User: This antibody covers a surface made of helices and the loops beside them on a type II toxin-antitoxin VapC-family toxin from Nevskia, which may be one domain of a larger protein. I'd like to learn which mutations improve the fit.
Target sequence: MLYFDTSFLLPYFTTEASSTAVETFFSRHDFESFTISQWTATEFHSAISFKIRSGQLAAAMHDAILERFATARAETFLVVLPTAADFELAGGLLRDWKSGLRSGDALHLAIARNREATLVTLDKTLLKVARSLKIAHKTLPGS
Starting antibody, heavy and light chains: VH: QVQLQQPGTDLVKPGASVKLSCKASGYNLRFEYIHWVKQRPGQGLEWIGNIYPPTGKINQNEKFKNKATLTVDKSSSTAYMHLSSLTSEDSAVYYCAIMRPVLSYWGQGTTLTVSS VL: DIVMTQSQKFMSTSVGDRVSVTCKASQNIGKYLAWYQQKPGQSPKALIYSASTRYSGVPDRFTGSGSGTDFTLTISDVQSEDLTEYFCEQYHSLPLTFGGGTKLEIK

Modelled complex:
Amino acid sequence: MLYFDTSFLLPYFTTEASSTAVETFFSRHDFESFTISQWTATEFHSAISFKIRSGQLAAAMHDAILERFATARAETFLVVLPTAADFELAGGLLRDWKSGLRSGDALHLAIARNREATLVTLDKTLLKVARSLKIAHKTLPGS
Amino acid sequence: QVQLQQPGTDLVKPGASVKLSCKASGYNLRFEYIHWVKQRPGQGLEWIGNIYPPTGKINQNEKFKNKATLTVDKSSSTAYMHLSSLTSEDSAVYYCAIMRPVLSYWGQGTTLTVSS
Amino acid sequence: DIVMTQSQKFMSTSVGDRVSVTCKASQNIGKYLAWYQQKPGQSPKALIYSASTRYSGVPDRFTGSGSGTDFTLTISDVQSEDLTEYFCEQYHSLPLTFGGGTKLEIK
């Protein structure tokens, strides 16, 4: 079971430096194990809105990106609902204030851990925390 | 890998219509817009439009609004472009392509010849 | 529509030279600029996206630069297989539009 955070999804649906590497990752892995959460979907919409407001993404691309993401949610990804136990674990992880972990990232870690999934992310802080907590994780090759 | 298969040539008479096909295969086709591009000899590339196979949504270059009609058959993973009222101006190579992250996956193109 | 202009239709060069192909957009397109190579009888091949990011498998002698309205594709140490045609394209907004092309020829 591969659980993807928002940082790994964004380059697949937008044009960024890591876009071709992320595309290769998805083409080489068995998609029947691909999982995101409703938290991932919320963050994706937030990230796209921010990229448009900040000028990182052209407003004309908004609808096409959201349509592609909606199709992937319906046809490729298993979409899990965060549970009370996920939120409780995320809150517990945030008690370690030295980690630099943010609440959204803590929820991703909790969702992945509670389902014994491999967390797939490009976020270096999240990778560092996953490693220290012995949570199964992956990223792009050569990193 | 994403692959786009197009017939190599089509020969038609002026005033007729033609339906060009683009058969897609690969993991991610159902997420991607299929783009159509025209190239006349010695005259760069012109974007005709695109279609989103999951919904049939079309974005089309205004220049081709009355010339080209885009459709898709989801069951066969085939996109179609219907060209009407053909003239010698329509003689060109017609490509289908997928944008990831730019137009990176191209069919081999169909050479359409409109001869009198 | 955003007009993409490649002012040089033909450029003469020699193997081993450094050559620059320019492209100008009629309005600010940020970094949403791609470069394509097309050999005779072949489909276009993506070289550069986001103005300066090489597509996978493209030799590092191809470099892209610029943002906004003025863009350059630079080929260092030109090889014989590079003597072909190059197009810029904007994907900032629809309709997608291409430059008229620049053909590199042997001097």
What does the antibody touch at the start?

Model: Residues marked heavy or light are the antibody's, numbered sequentially along each chain; unmarked ones are the target's. On the helices, heavy E32 pairs its charge with R68, heavy K57 with E67, and heavy R100 with E23. Heavy F31 lies against T71 and A72, and heavy Y33 reaches A64 and E67. The light chain covers the loops around T15 and Q56 to A58. Everything here, structures and outcomes alike, is a structural model's prediction: likely, but not verified by experiment.

User: Round one combines heavy F31H in CDR-H1, heavy R100N in CDR-H3 and light S93V in CDR-L3. F31 covers T71 and A72, R100 holds E23 and Y12, and S93 only grazes A60 and M61. Is this variant an upgrade or a downgrade for binding?

Model: A downgrade, and a large one by prediction, so the starting antibody remains the working design. The model finds no reliable placement for the variant, so its new contacts are unknown. One plausible factor is that R100N removes the positive charge facing E23, though three mutations changed together.

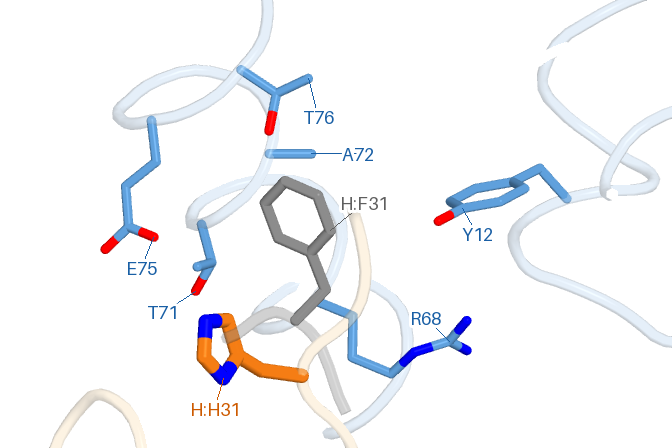
Heavy F31H, with the old side chain gray, the new one orange and target residues including R68, T71 and A72 blue. Only one of the repeated predictions is pictured each time, with dashes for its possible hydrogen bonds; the discussion ignores those that don't recur across predictions.

User: Now heavy F31L, with light Y91Q and light H92D in CDR-L3. Y91 rests on T15, and H92 on A58. Hypothetically, would that make the antibody better or worse at binding?

Model: Much worse, the model predicts, and the working design stands. Again the pose can't be trusted, so there are no new contacts to read. H92D may hurt by setting a charged group where the old residue lay against small, nonpolar A58, but the round can't separate the three.

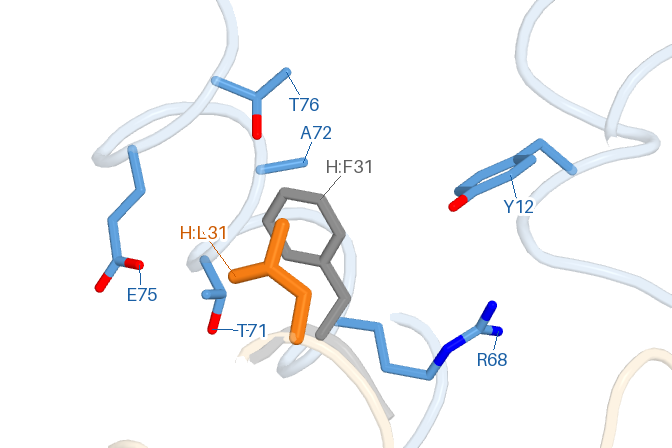
Heavy F31L laid onto the earlier design's pose, near Y12, R68, T71 and A72.

User: My supervisor asked me to check heavy R30Y, heavy K57Y and light Y32W together. R30, in CDR-H1, skims T71, E75 and T76. K57, in CDR-H2, forms a salt bridge with E67. Y32, in CDR-L1, covers L57 and hydrogen-bonds to the backbone of Q56 and L57. Is this a better binder than the working design?

Model: No, it's predicted to be a far poorer one, and nothing carries forward. The variant has no dependable modelled pose. K57Y gives up the positive charge opposite E67, which probably matters, but the other two mutations could share the blame.

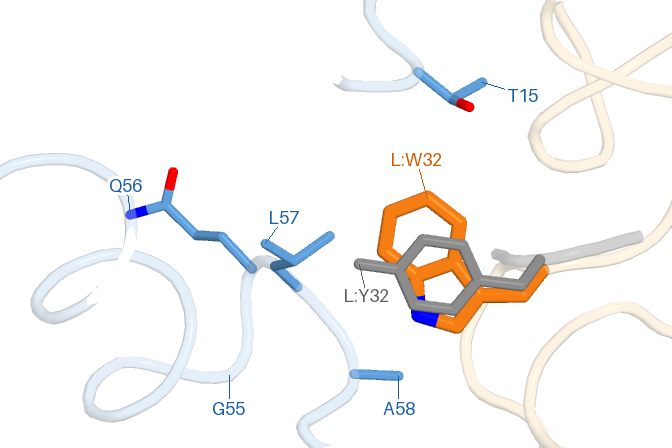
Light Y32W laid onto the earlier design's pose, beside G55, Q56, L57 and A58.

User: What about heavy F31L with heavy P53I? F31 lies on T71 and A72, while P53, in CDR-H2, has no steady contact with the target. Is binding gained or reduced?

Model: Sharply reduced, according to the prediction, so the working design is unchanged. The model can't place this variant with confidence either. Leucine is still greasy, and position 53 wasn't touching the target, so the known contacts don't explain the size of the drop.

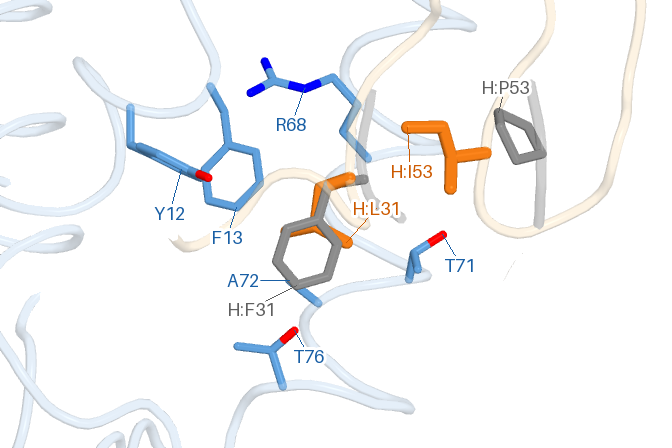
Heavy F31L and heavy P53I, with Y12, F13, R68, T71, A72 and T76 drawn.

User: Consider heavy F31S, heavy E32W and light Y49V. E32 forms a salt bridge with R68. Y49, a framework residue, rests on T15 and T20 and hydrogen-bonds to the backbone of A17. Upgrade or downgrade?

Model: A severe downgrade in the model's estimate; the working design stays. No trustworthy pose comes out, so the replacements' contacts are unknown. The likeliest single problem is E32W, which removes the negative charge that answers R68, although the round doesn't isolate it.

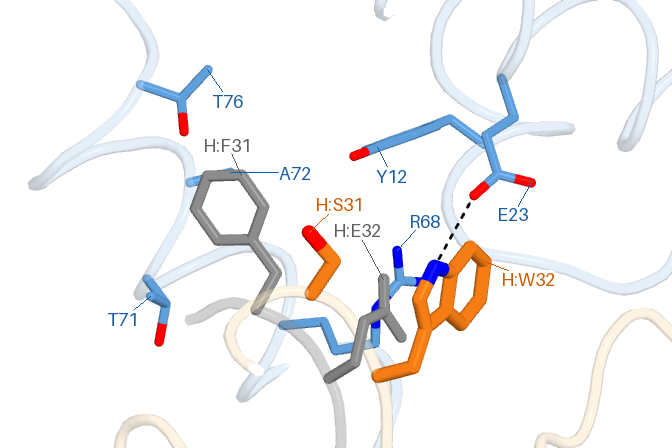
Heavy F31S and heavy E32W, with Y12, E23, R68, T71, A72 and T76 drawn.

User: Moving to the light chain: Y32K, Y55W and S93K. Y32 covers L57 and bonds to the loop backbone, Y55 in CDR-L2 just brushes T20, and S93 grazes A60 and M61. With all three in place, is the antibody a better binder or a worse one?

Model: Far worse, by prediction, and none is kept. The modelled placement is too uncertain to give contacts. Y32K swaps a ring lying on nonpolar L57 for a flexible charged chain, a likely handicap, but the other two mutations may contribute.

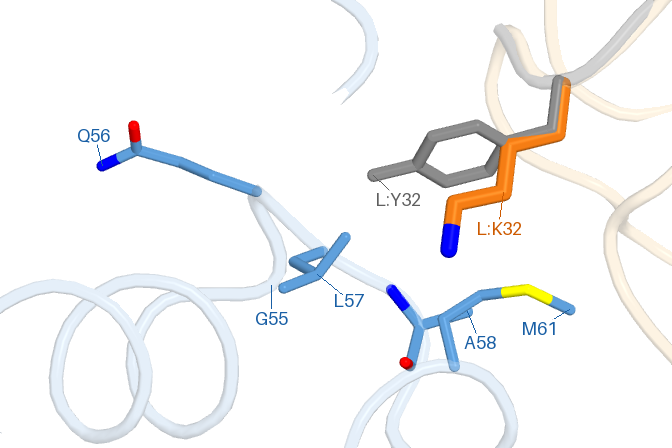
Light Y32K laid onto the earlier design's pose, near G55, Q56, L57, A58 and M61.

User: Here is another for my supervisor: heavy R100K, heavy Y105A and light Y32Q. R100 pairs with E23 and also bonds to Y12. Y105, in CDR-H3 too, hydrogen-bonds to E23. Y32 covers L57. Is it a better binder?

Model: No, it's predicted to be plainly poorer, though the drop is smaller than in the earlier rounds. The working design holds. The pose is unreliable once more. R100K keeps the positive charge, so charge loss there isn't the explanation; losing the ring of light Y32 is one possibility among three changes.

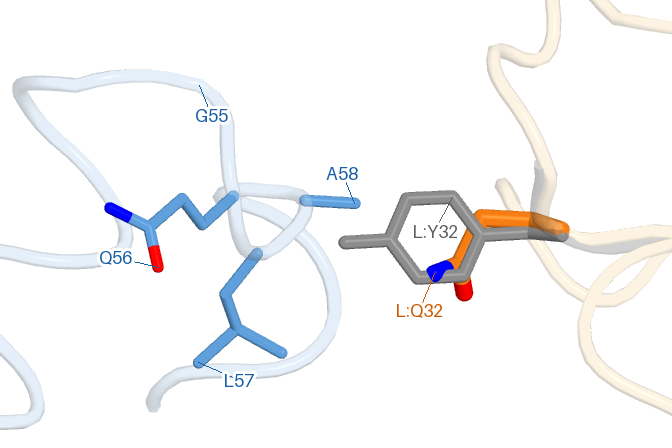
Light Y32Q laid onto the earlier design's pose, beside G55, Q56, L57 and A58.

User: Suppose heavy F31L and heavy P53I return, now with light Y32H. The old residues are the same: F31 on T71 and A72, P53 without steady contact, and Y32 on L57 and the loop backbone. Is binding gained or reduced?

Model: Gained, the model predicts, by a clear margin, so all three mutations enter the working design. Heavy L31 stays against T71 and A72, and its backbone hydrogen-bonds to R68. Light H32 covers L57 and A58 and bonds to the backbone of G55. Heavy R100 loses its contacts with Y12 and now sits near the like charge of R68, while heavy K74 gains a salt bridge with E75. Since the heavy pair without Y32H fared far worse, Y32H makes the difference here. Histidine is probably suitable because it's a smaller ring that can still hydrogen-bond.

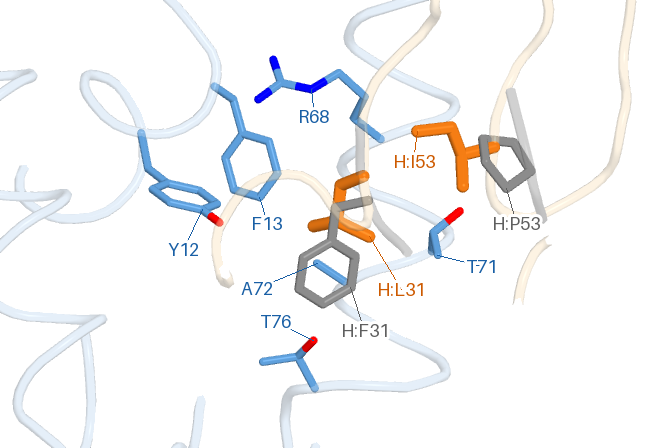
Heavy F31L and heavy P53I, with Y12, F13, R68, T71, A72 and T76 drawn.

User: On that new working design, take heavy Y27F, heavy R100L and light L96Y. Y27, in CDR-H1, now only skims F31. R100 still pairs with E23, near R68. L96, in CDR-L3, has no steady contact. Upgrade or downgrade?

Model: A steep downgrade, in prediction, so the working design keeps its residues. The variant can't be placed reliably. R100L takes away the charge that answers E23, a reasonable suspect, but the mutations weren't tested apart.

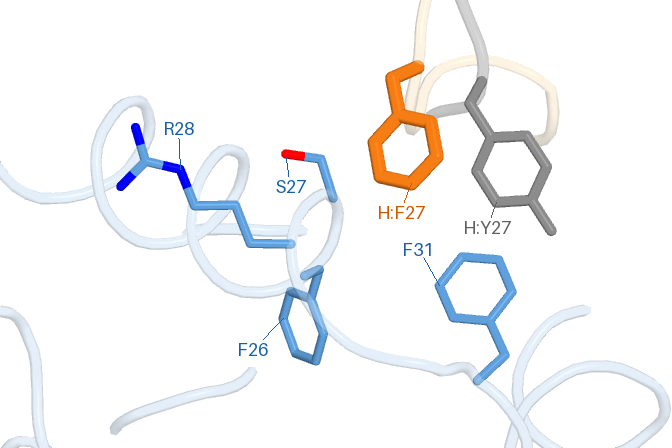
Heavy Y27F laid onto the earlier design's pose, near F26, S27, R28 and F31.

User: Then heavy P54A in CDR-H2 and heavy P101N in CDR-H3. P54 rests on T71, and P101 on T15. Hypothetically, better or worse?

Model: Far better, by prediction, and both mutations join the working design. Heavy A54 now hardly meets T71, but heavy N101 lies against both T14 and T15. Elsewhere, heavy Y27 reaches D30, heavy N28 adds a hydrogen bond to T76, and heavy Y33 settles against R68. The heavy K74 salt bridge with E75 is lost, as is a hydrogen bond from heavy Y52 to the backbone of R68. Polar asparagine probably suits the polar threonines, but the pair's gain can't be divided between the two mutations.

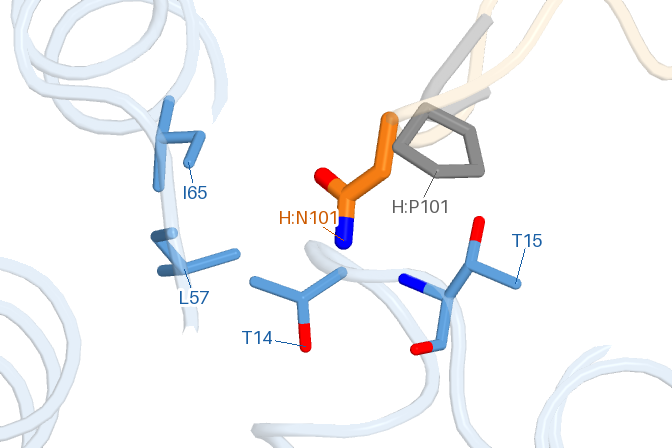
Heavy P101N, with T14, T15, L57 and I65 drawn.

User: My supervisor wonders about heavy Y27K with heavy Y105F. Y27 now lies against F26, S27 and D30, and Y105 hydrogen-bonds to E23. Is that a better binder than the working design?

Model: No, it's predicted to be a poorer one, and the working design is kept. Heavy K27 does form a salt bridge with D30, yet heavy N28 loses its hydrogen bonds to Y12 and T76, and heavy F105 scarcely meets E23. The new charge pair probably doesn't repay those lost polar contacts, whichever mutation caused them.

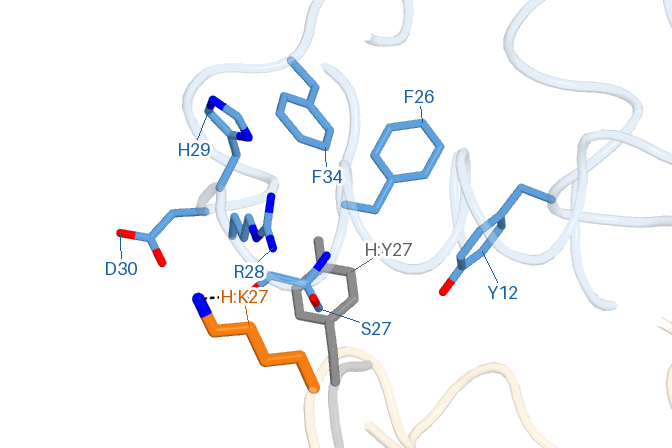
Heavy Y27K, with Y12, F26, S27, R28, H29, D30 and F34 drawn.

User: How about heavy R30L and heavy R100K? R30 lies along E75. R100 pairs with E23, and its backbone hydrogen-bonds to T15. Is binding gained or reduced?

Model: Strongly reduced, the model suggests, so both arginines stay. Heavy K100 keeps the salt bridge with E23, but the backbone bond to T15 is gone, and heavy L30 only skims T71 and E75. R30L also removes a positive charge beside E75, which may count against it. These modest losses don't fully explain so large a drop.

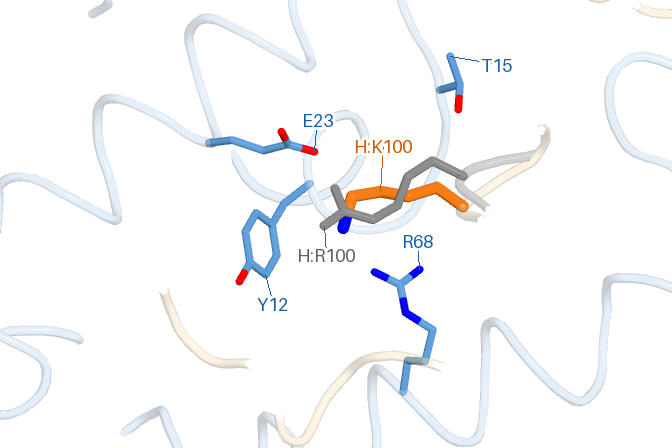
Heavy R100K, with Y12, T15, E23 and R68 drawn.

User: Next, heavy Y33R, light Y55N and light S93D. Y33 rests on A64 and R68 and hydrogen-bonds to E67. Y55 now lies on T15, and S93 grazes A60. Upgrade or downgrade?

Model: A major downgrade, as predicted, with no change to the working design. Heavy R33 gains a salt bridge with E67 but gives up the packing on A64 and R68. Light N55 loses T15, light D93 still only grazes A60, and heavy K57 no longer lies along E67. Putting a positive charge near R68 is a likely cost, though not one the round isolates.

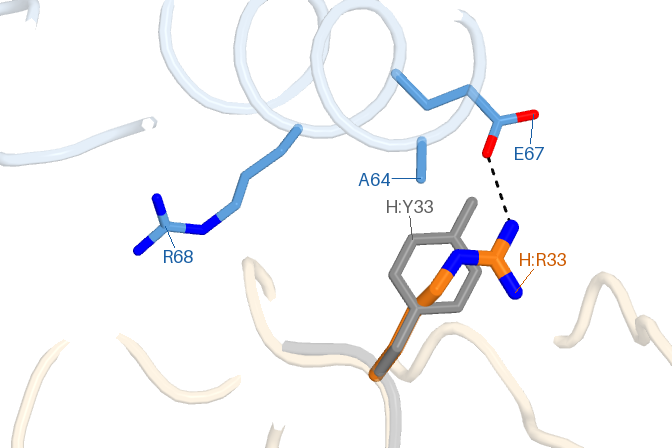
Heavy Y33R, with A64, E67 and R68 drawn.

User: And heavy Y33K with light Y49L and light L94F? Y33 has the same contacts, Y49 rests on T15, and L94, in CDR-L3, skims A60 and M61. Would binding be better or worse?

Model: Much worse, by the model's reckoning, and the working design stands. There's no dependable pose, so the new contacts are unknown. Like arginine, lysine replaces the ring at heavy 33 with a positive charge near R68, a plausible fault, but two other mutations came with it.

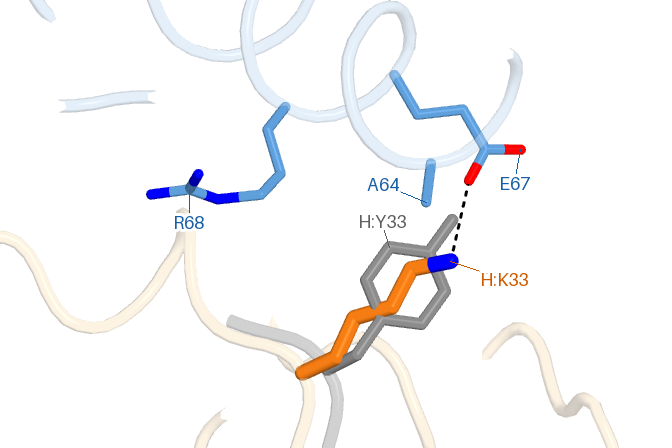
Heavy Y33K, with A64, E67 and R68 drawn.

User: Please help me check heavy N28H with light H32S. N28, in CDR-H1, hydrogen-bonds to Y12 and T76. H32 covers L57 and A58 and bonds to the backbone of G55. Is this the better binder?

Model: No, a far poorer one is expected, and neither mutation is kept. Heavy H28 lies against Y12 and F31 but makes neither old hydrogen bond. Light S32 just touches A58, and heavy Y27 comes away from F26 and D30. Serine is small and has no ring, so it probably leaves the loop poorly covered, while N28H may add its own cost.

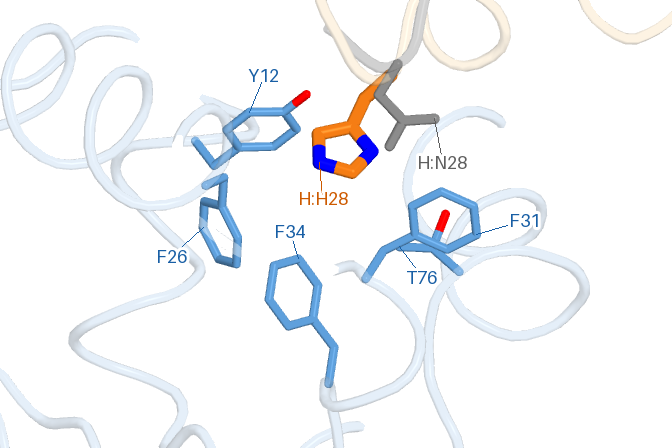
Heavy N28H, with Y12, F26, F31, F34 and T76 drawn.

User: What if heavy Y33H and heavy Y105H are paired? Y33 touches A64, R68 and E67, and Y105 hydrogen-bonds to E23. Is binding gained or reduced?

Model: Neither; the prediction is about level, so the working design isn't replaced. Heavy H33 keeps every contact Y33 had, while heavy H105 has no steady contact with the target. Histidine is also a ring that can hydrogen-bond, which probably explains why it serves at 33. The lost bond to E23 seems to cost little in this pairing.

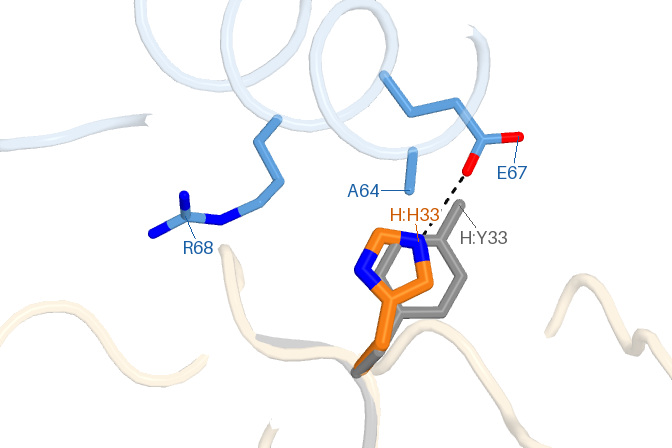
Heavy Y33H, with A64, E67 and R68 drawn.

User: Consider heavy E32L with light Y91G. E32 forms the salt bridge with R68, and Y91 now only brushes A58 and M61. Upgrade or downgrade?

Model: A heavy downgrade, again by prediction, and the working design remains. Heavy L32 has no steady contact. Light G91 gains a backbone-to-backbone hydrogen bond with A59 and A60, but heavy Y105 loses E23, and light H32 loses L57 and the backbone of G55. An uncharged leucine can't answer R68, which is probably part of the cost.

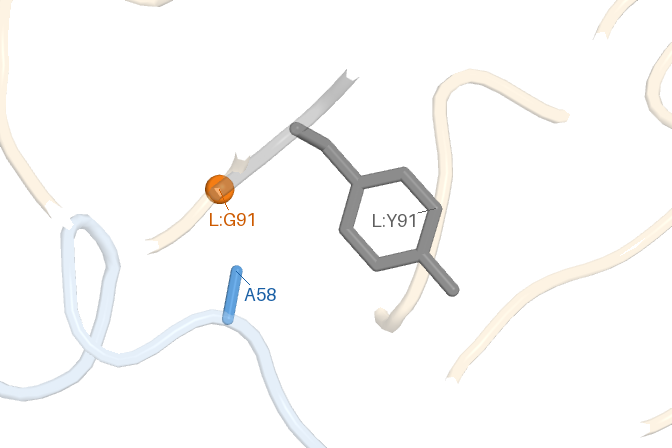
Light Y91G, with A58 drawn.

User: So which design comes out best overall?

Model: The one from the round that added heavy P54A and P101N. It also carries heavy F31L, heavy P53I and light Y32H, and it's predicted to bind far better than the start.
Best design, heavy and light chains: VH: QVQLQQPGTDLVKPGASVKLSCKASGYNLRLEYIHWVKQRPGQGLEWIGNIYIATGKINQNEKFKNKATLTVDKSSSTAYMHLSSLTSEDSAVYYCAIMRNVLSYWGQGTTLTVSS VL: DIVMTQSQKFMSTSVGDRVSVTCKASQNIGKHLAWYQQKPGQSPKALIYSASTRYSGVPDRFTGSGSGTDFTLTISDVQSEDLTEYFCEQYHSLPLTFGGGTKLEIK

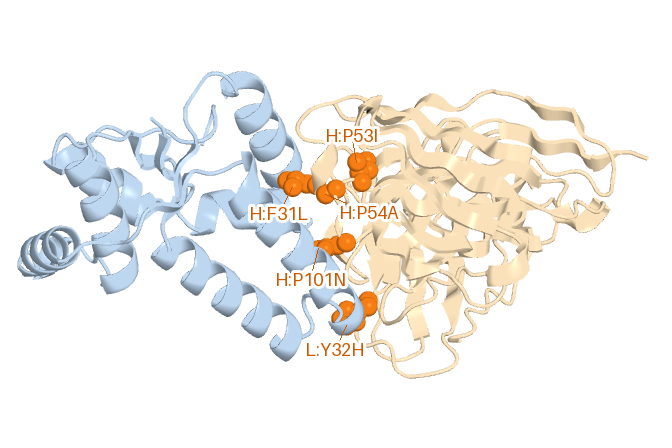
The whole complex, with the target pale blue, the antibody pale orange and the side chains that differ from the start as orange spheres.

User: What does this target want from a binder, then?

Model: The predictions favor matching its charges first: a negative residue at heavy 32 for R68, and positive ones at heavy 57 for E67 and heavy 100 for E23. At 100, arginine looks safer than lysine, though lysine was only tried alongside other mutations.

At heavy 33 they favor a ring that also reaches E67. Tyrosine and histidine both serve, while arginine and lysine appeared only in losing sets. Heavy 28 seems best as asparagine, bonding to Y12 and T76, and heavy 27 as tyrosine against F26 and D30. Heavy 105 looks more forgiving, since histidine there, paired with Y33H, left the prediction level.

The clearest single lesson is light 32, where histidine turned a losing heavy pair into a winning trio. It covers L57 and A58 and holds the backbone of G55; tryptophan, lysine, glutamine and serine all came in losing sets. Leucine at heavy 31 works in that company, against T71 and A72. Alanine at heavy 54 and asparagine at heavy 101, beside T14 and T15, are favored as a pair.

What to avoid, on these predictions, is removing a charge that has a partner, placing a positive charge at heavy 33 near R68, or stripping the ring from light 32. Changes at light 49, 91 and 93 never helped either, but they always came with others, so the case against them is weaker.